# Substitutions in a minibinder against an MPT63-like protein

The target, an MPT63-like domain-containing protein from the Mycobacterium ulcerans group: MEFVATTMKTAVGAAAIAAASVFGAASASAAPPTIQGFGTSERLVDGPMVTSYTVGNLQLSDVTIPGYLPQGQLYSADVTARSVTGTITPLVSSFNARAANGDTYGVVNEVPAPGGLNPAPILQGNSQSGVLYFDVTGPPPNGVVYNDGVQDVLIWTSNV

The starting design, a 68-residue minibinder: SQLRRMEAYDQEVLGYLEEVIRELKAAIKKAKGGKERAQLEEKLRQAKETYEVVAARKERRRRRRLAQ

The site on the target consists largely of loops. It spans Gly86 to Ser94, with further segments around Met49, Glu110, Pro121 and Gly149. The binder presents two helices: helix 1 lies against target Thr89 to Leu91 and Pro119 to Pro121, while helix 2 meets Pro48, Met49, Gly86, Thr87 and Gln124.

All structures and binding outcomes here are computed predictions, not laboratory measurements. Each trial alters the current lead, the best binder so far, and is compared with it.

## 1. Val54Gln

Val54, on helix 2 of the binder, has no stable contact with the target. With glutamine here, predicted affinity falls sharply, and the starting design remains the current lead. The model cannot place the variant reliably, so no contacts explain the loss.

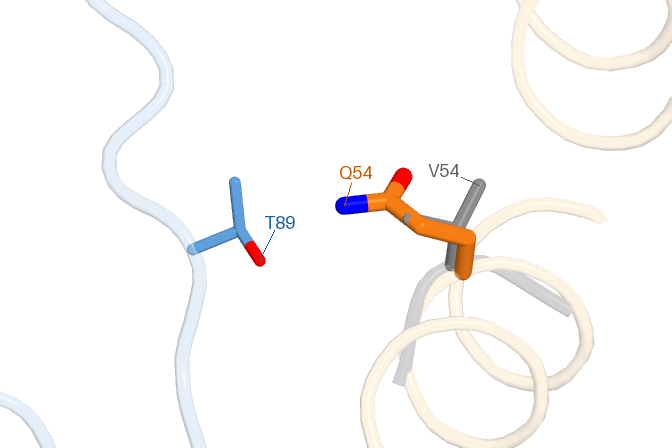
Val54Gln near target Thr89, with the old binder overlaid on the new pose, the old side chain in gray, the new in orange and target residues in blue. Each close-up shows one of several predicted models, with close polar atoms joined by dashes; a bond that most other predictions lack is treated as absent in the text.

## 2. Val20His

Val20 on helix 1 only grazes target Leu123. The variant is far superior by the score and becomes the current lead.

His20 rests against target Pro121, which binder Tyr16 no longer touches. Further along the helix, binder Gln2 gains a hydrogen bond to target Asn96, Arg5 a salt bridge to target Glu110, and Met6 a contact with target Ser93. Aromatic rings often sit well on proline, and this pairing may settle the whole helix.

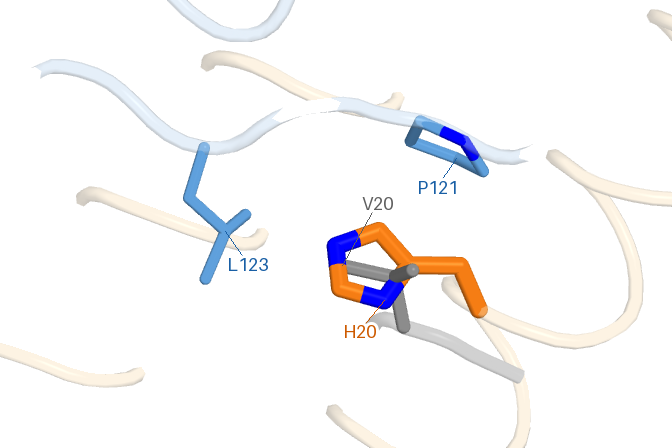
Val20His with target Pro121 and Leu123.

## 3. Tyr9Ile/Tyr16Lys/Thr50Arg/Val53Leu

Binder Tyr9 hydrogen-bonds to the backbone of target Pro90 and contacts Leu91, Val92, Ser93 and Pro119, while Tyr16 covers target Pro119 and Ala120. On helix 2, Thr50 and Val53 lie against target Met49, and Thr50 bonds to the target's Thr87 backbone.

By the model, this variant is much less likely to bind, and it is dropped. No dependable bound arrangement emerges. Losing two rings and crowding target Met49 are plausible causes, but their effects cannot be separated.

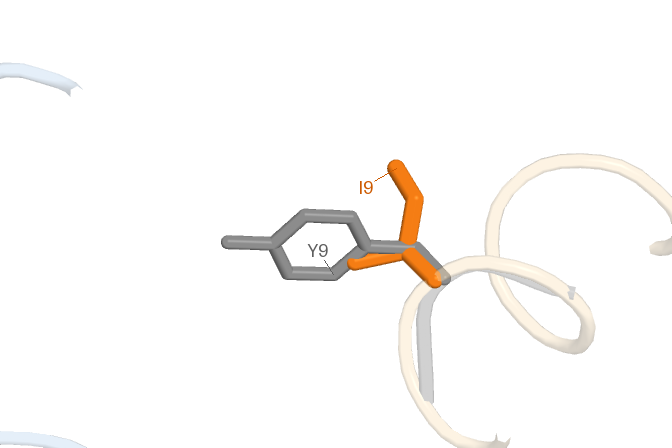
Tyr9Ile, with the old binder overlaid on the new pose and no target residue close enough to draw.

## 4. Gln2Ser/Tyr9Leu/Tyr16Asn/Val54Glu

Binder Gln2 hydrogen-bonds to target Asn96, Val54 brushes target Thr89, and both tyrosines make the contacts just described. Predicted affinity falls steeply, so the current lead stays. The binder's placement is again uncertain. Both this trial and the previous one remove Tyr9 and Tyr16, which suggests that one or both rings matter, without isolating either.

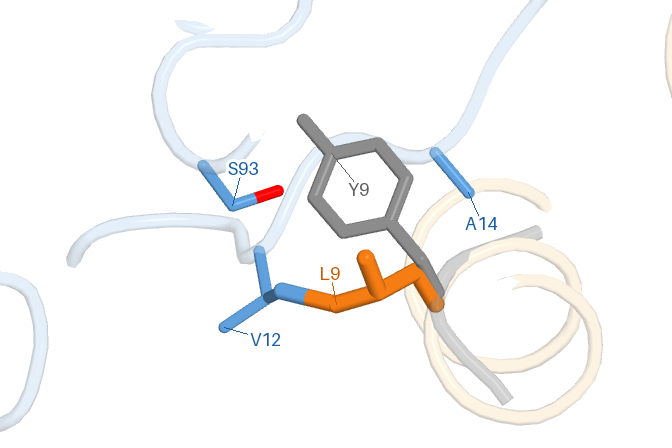
Tyr9Leu near target Val12, Ala14 and Ser93, with the old binder overlaid on the new pose.

## 5. Arg61Leu

Arg61, late in helix 2, hydrogen-bonds to target Ser94. The modelled interface improves with leucine, and the substitution is carried forward. Leu61 only skims target Asp148 and Gly149, and binder Tyr9 loses its contact with target Pro119, so the contacts do not account for the gain. Removing a charge from this arginine-rich stretch may ease repulsion within the helix.

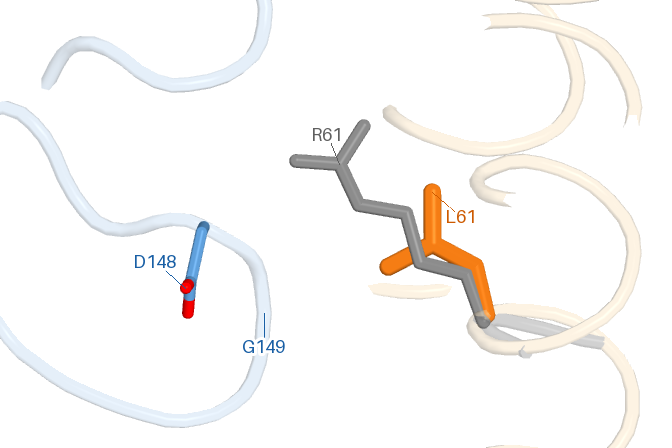
Arg61Leu beside target Asp148 and Gly149, with the old binder overlaid on the new pose.

## 6. Arg63Met

Arg63 on helix 2 makes no lasting contact with the target. Predicted affinity is essentially unchanged, and the substitution is not kept. Met63 finds no steady partner either, as expected of a position outside the interface.

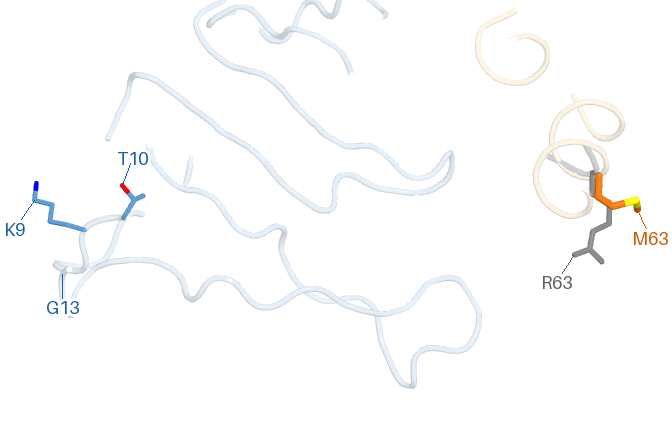
Arg63Met with target Lys9, Thr10 and Gly13.

## 7. Arg5Asn

In the current lead, Arg5 on helix 1 hydrogen-bonds to target Asn109 and the Val107 backbone. The variant is about level by the score, and arginine stays. The shorter Asn5 makes only glancing contact with target Ser93 and Asn109. The lost bonds apparently add little, perhaps because water can satisfy the same groups.

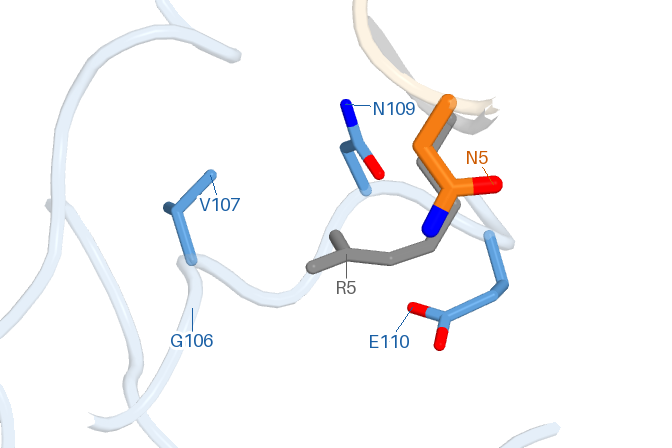
Arg5Asn with target Gly106, Val107, Asn109 and Glu110.

## 8. Tyr9Phe

Binder Tyr9 bonds to the backbone of target Pro90 and lies across Leu91, Val92 and Ser93. Removing its hydroxyl leaves the design about as likely to bind, by the model, and the current lead is retained. Phe9 keeps the same packing and also reaches target Pro119, so the ring seems to matter more than the hydrogen bond.

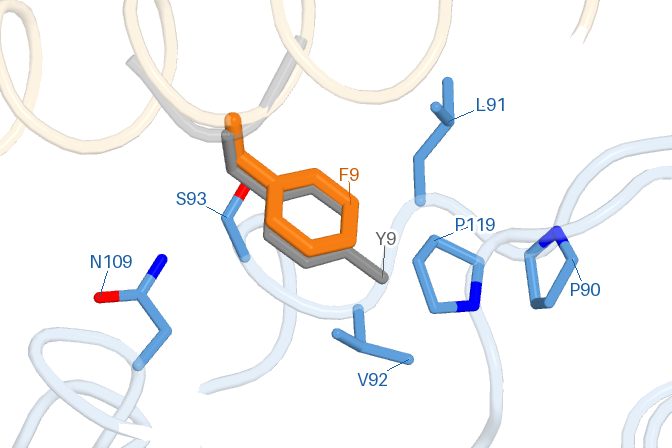
Tyr9Phe with target Pro90 to Ser93, Asn109 and Pro119.

## 9. Arg64Leu

Arg64, near the end of helix 2, hydrogen-bonds to the backbone of target Gly149 and leans on Val150. Predicted affinity holds steady, and leucine is not adopted. Leu64 scarcely reaches either residue, suggesting that these contacts contribute little in this design.

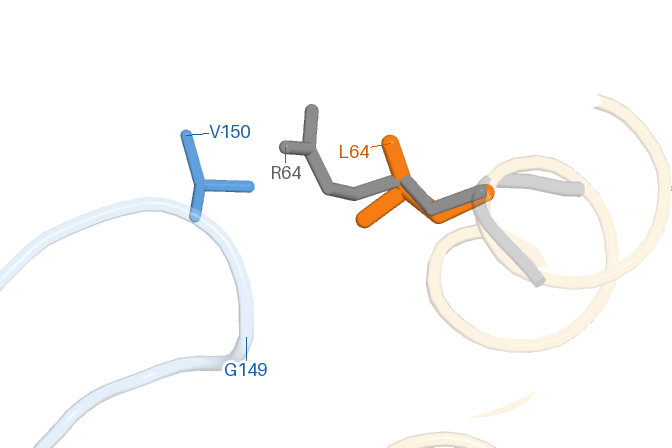
Arg64Leu with target Gly149 and Val150.

## 10. Gln2Glu/Tyr9Glu/Glu12Arg/Ala47Leu

Binder Gln2, Glu12 and Ala47 lightly touch target Asn96, Pro119 and Thr87, respectively, while Tyr9 sits on target Pro90 to Ser93. The modelled interface deteriorates badly, and the set is discarded.

Glu9 stays against target Leu91 to Ser93, bonding to the Val92 and Ser93 backbones and the Ser93 side chain. Glu2 and Arg12 graze target Asn96 and Asn109, respectively. Leu47 meets target Pro121, and binder Gln46 leaves target Gly86. The new bonds may not repay the cost of putting a charge where a ring was, though the other substitutions could share the blame.

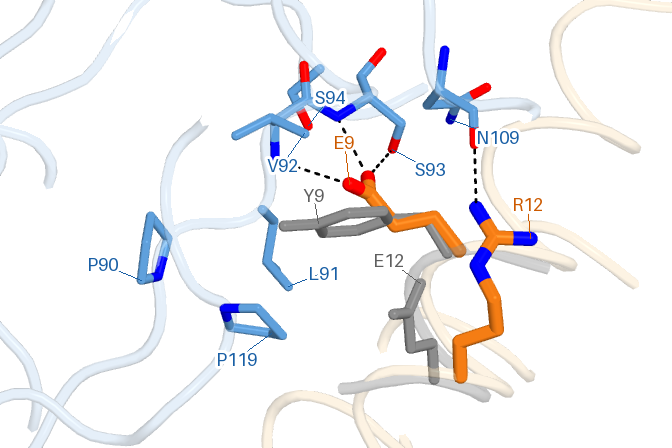
Tyr9Glu/Glu12Arg with target Pro90 to Ser94, Asn109 and Pro119.

## 11. Glu49Asp

Glu49 on helix 2 rests against target Pro48. The score hardly distinguishes the variant from the current lead, which stays. Asp49 keeps the contact and the charge, so the extra length of glutamate appears unnecessary.

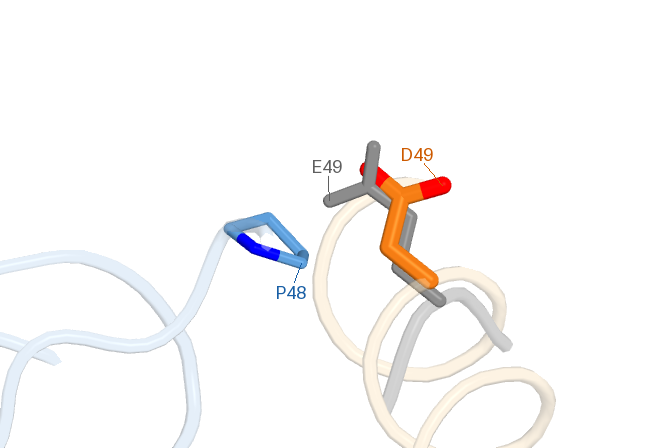
Glu49Asp beside target Pro48.

## 12. Met6Gln

Met6 on helix 1 nestles against target Ser93, Ser94 and Gly149. This variant is far inferior by the score and is rejected. Of those contacts, Gln6 retains only Ser93. Binder Arg5 loses its bond to target Asn109, although Tyr9 regains target Pro119. In this setting, the polar amide probably gives up methionine's packing without finding hydrogen bonds in return.

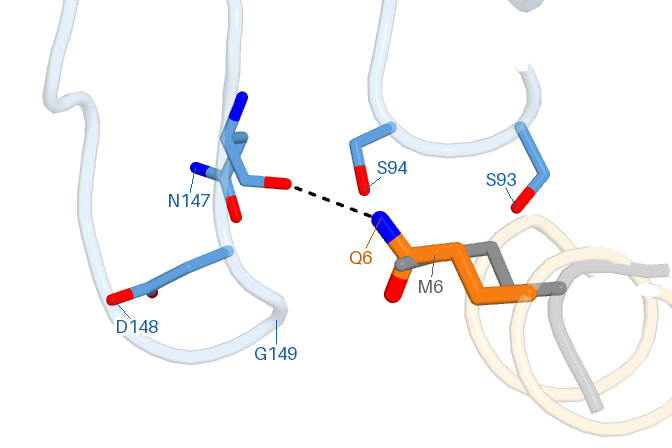
Met6Gln with target Ser93, Ser94 and Asn147 to Gly149.

## 13. Asp10Leu/Glu12Ile/Val54Gln/Arg60Met

Three of these binder residues make marginal contacts: Asp10 with target Leu91 and Ser93, Glu12 with target Pro119, and Val54 with target Thr89. Arg60 has no steady partner. Predicted affinity rises, and all four substitutions enter the current lead.

Leu10, Ile12 and Met60 pack against target Leu91, Pro119 and Val150, respectively. Gln54 hydrogen-bonds to target Thr89 and touches Leu91, and binder Val53 gains target Pro48. Replacing charges with nonpolar side chains plausibly suits these hydrophobic spots, but no single substitution can be credited. Val54Gln alone is strongly unfavorable in trial 1, so its effect seems to depend on the rest of the binder.

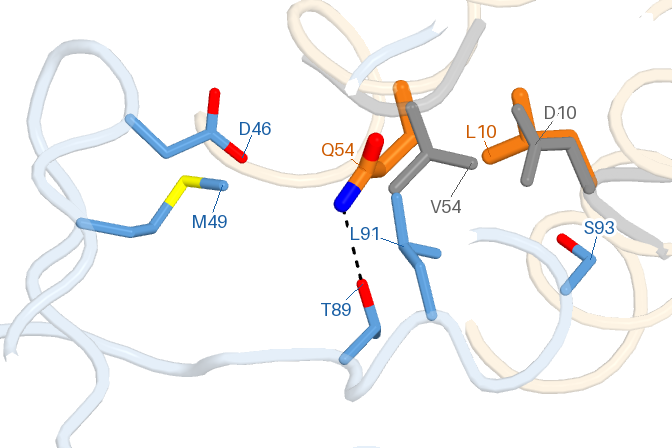
Asp10Leu/Val54Gln with target Asp46, Met49, Thr89, Leu91 and Ser93.

## 14. Arg5Lys/Met6Gln/Leu17Phe/Leu61Ile

Binder Arg5 now bonds to the target's Val107 backbone and forms a salt bridge with Glu110. Met6 contacts target Ser93, Ser94, Asp148 and Gly149, Leu17 lies on target Thr89 and Pro121, and Leu61 skims target Asp148 and Gly149. The modelled interface is comparable overall, and the current lead stands.

Lys5 preserves both of arginine's interactions, Phe17 adds target Thr87, and Ile61 settles on target Gly149. Gln6 touches target Ser93 and this time hydrogen-bonds to Ser94 and the Asn147 backbone, which may explain why it is tolerated here. Elsewhere, binder Tyr9 and Gln54 gain bonds to the target's Pro90 backbone and Asp46, while Leu10 and Ile12 lose their packing and Gln46 its bond to target Gln124. Gains and losses may cancel.

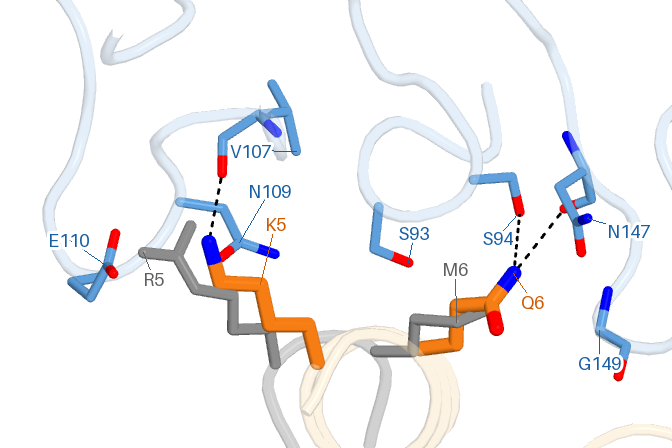
Arg5Lys/Met6Gln with target residues including Ser93, Ser94, Val107, Glu110 and Asn147.

## 15. Met60Glu

Met60 on helix 2 lies against target Val150. Predicted affinity barely moves, and methionine is retained. Glu60 has no stable contact, and binder Arg64 loses its bond to the target's Gly149 backbone. Met60 is therefore unlikely to be the main source of the gain in trial 13.

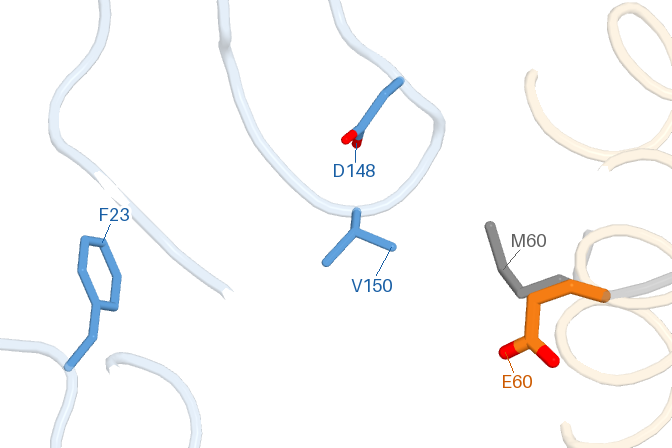
Met60Glu with target Phe23, Asp148 and Val150.

## 16. Lys43Met/Gln54Ser/Arg57Ile/Arg64Ala

All four positions lie on helix 2. Lys43 contacts target Leu123, Gln54 bonds to target Thr89, and Arg57 forms a salt bridge with target Asp46, the latter two also touching target Leu91. Arg64 engages target Gly149 and Val150.

The model finds this variant far less likely to bind, and it is set aside. It has no well-defined position on the target. Since Arg64 is replaceable in trial 9, the losses at 54 and 57 are likelier causes, though neither is isolated.

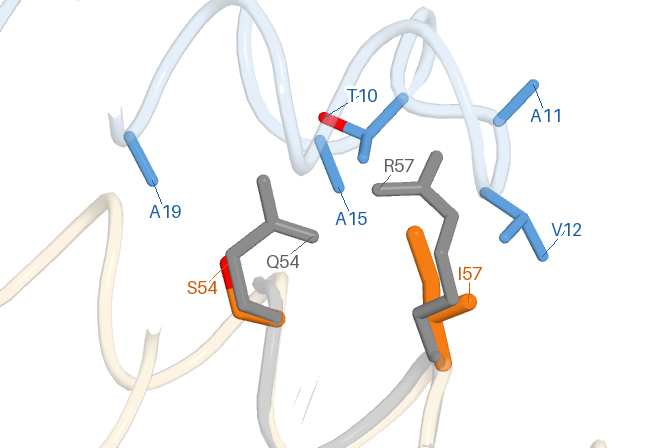
Gln54Ser/Arg57Ile near target Thr10, Ala11, Val12, Ala15 and Ala19, with the old binder overlaid on the new pose.

## 17. Arg5Tyr

Binder Arg5 pairs with target Glu110 and bonds to the Val107 backbone. Tyrosine is neither clearly superior nor inferior by the score and is not carried forward. Its ring lies against target Glu110 in place of both polar interactions, suggesting that positive charge is dispensable here.

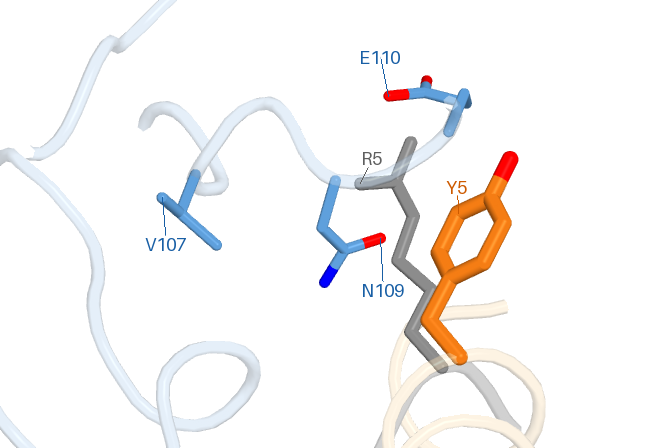
Arg5Tyr with target Val107, Asn109 and Glu110.

## The final design and what the target favors

The best design is that of trial 13. It carries Asp10Leu/Glu12Ile/Val20His/Val54Gln/Arg60Met/Arg61Leu, has a confidently modelled interface, and is far superior to the start by the score.

Final sequence: SQLRRMEAYLQIVLGYLEEHIRELKAAIKKAKGGKERAQLEEKLRQAKETYEVQAARKEMLRRRRLAQ

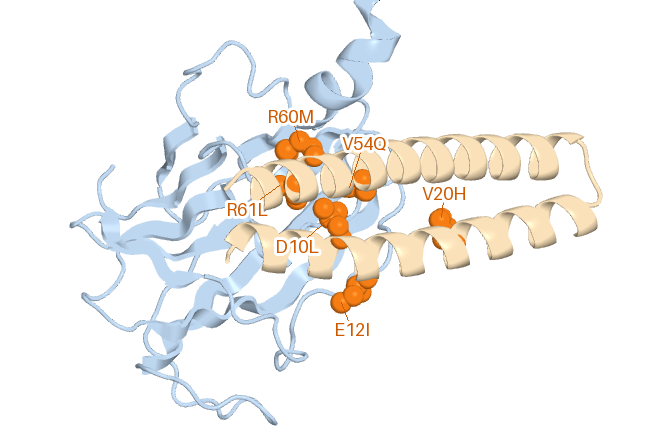
The whole final complex, with the target in pale blue, the binder in pale orange and side chains that differ from the start as orange spheres.

On binder helix 1, the predictions favor rings and nonpolar side chains. Histidine at 20, against target Pro121, gives the largest gain from one substitution. Position 9 suits an aromatic ring, tyrosine or phenylalanine, over target Leu91 to Ser93. Methionine is the safer choice at 6, between target Ser93 and Gly149. Binder Leu10, Ile12, Val13, Tyr16 and Leu17 complete this face, though none is tested alone.

On helix 2, the favored design combines packing with matched polar groups. Binder Thr50 and Val53 cover target Met49, and Gln46 and Thr50 bond to target Thr87. Binder Gln54 and Arg57 flank target Leu91 while pairing with its neighbors Thr89 and Asp46. Binder positions 5, 49, 60, 63 and 64 tolerate the single substitutions tried, and leucine is preferred to arginine at 61.

The predictions argue against combinations that remove the ring at 9 or strip the polar contacts from helix 2. They also call for caution with glutamine at 6 or 54, which is accommodated only in designs where it finds a hydrogen-bond partner on the target.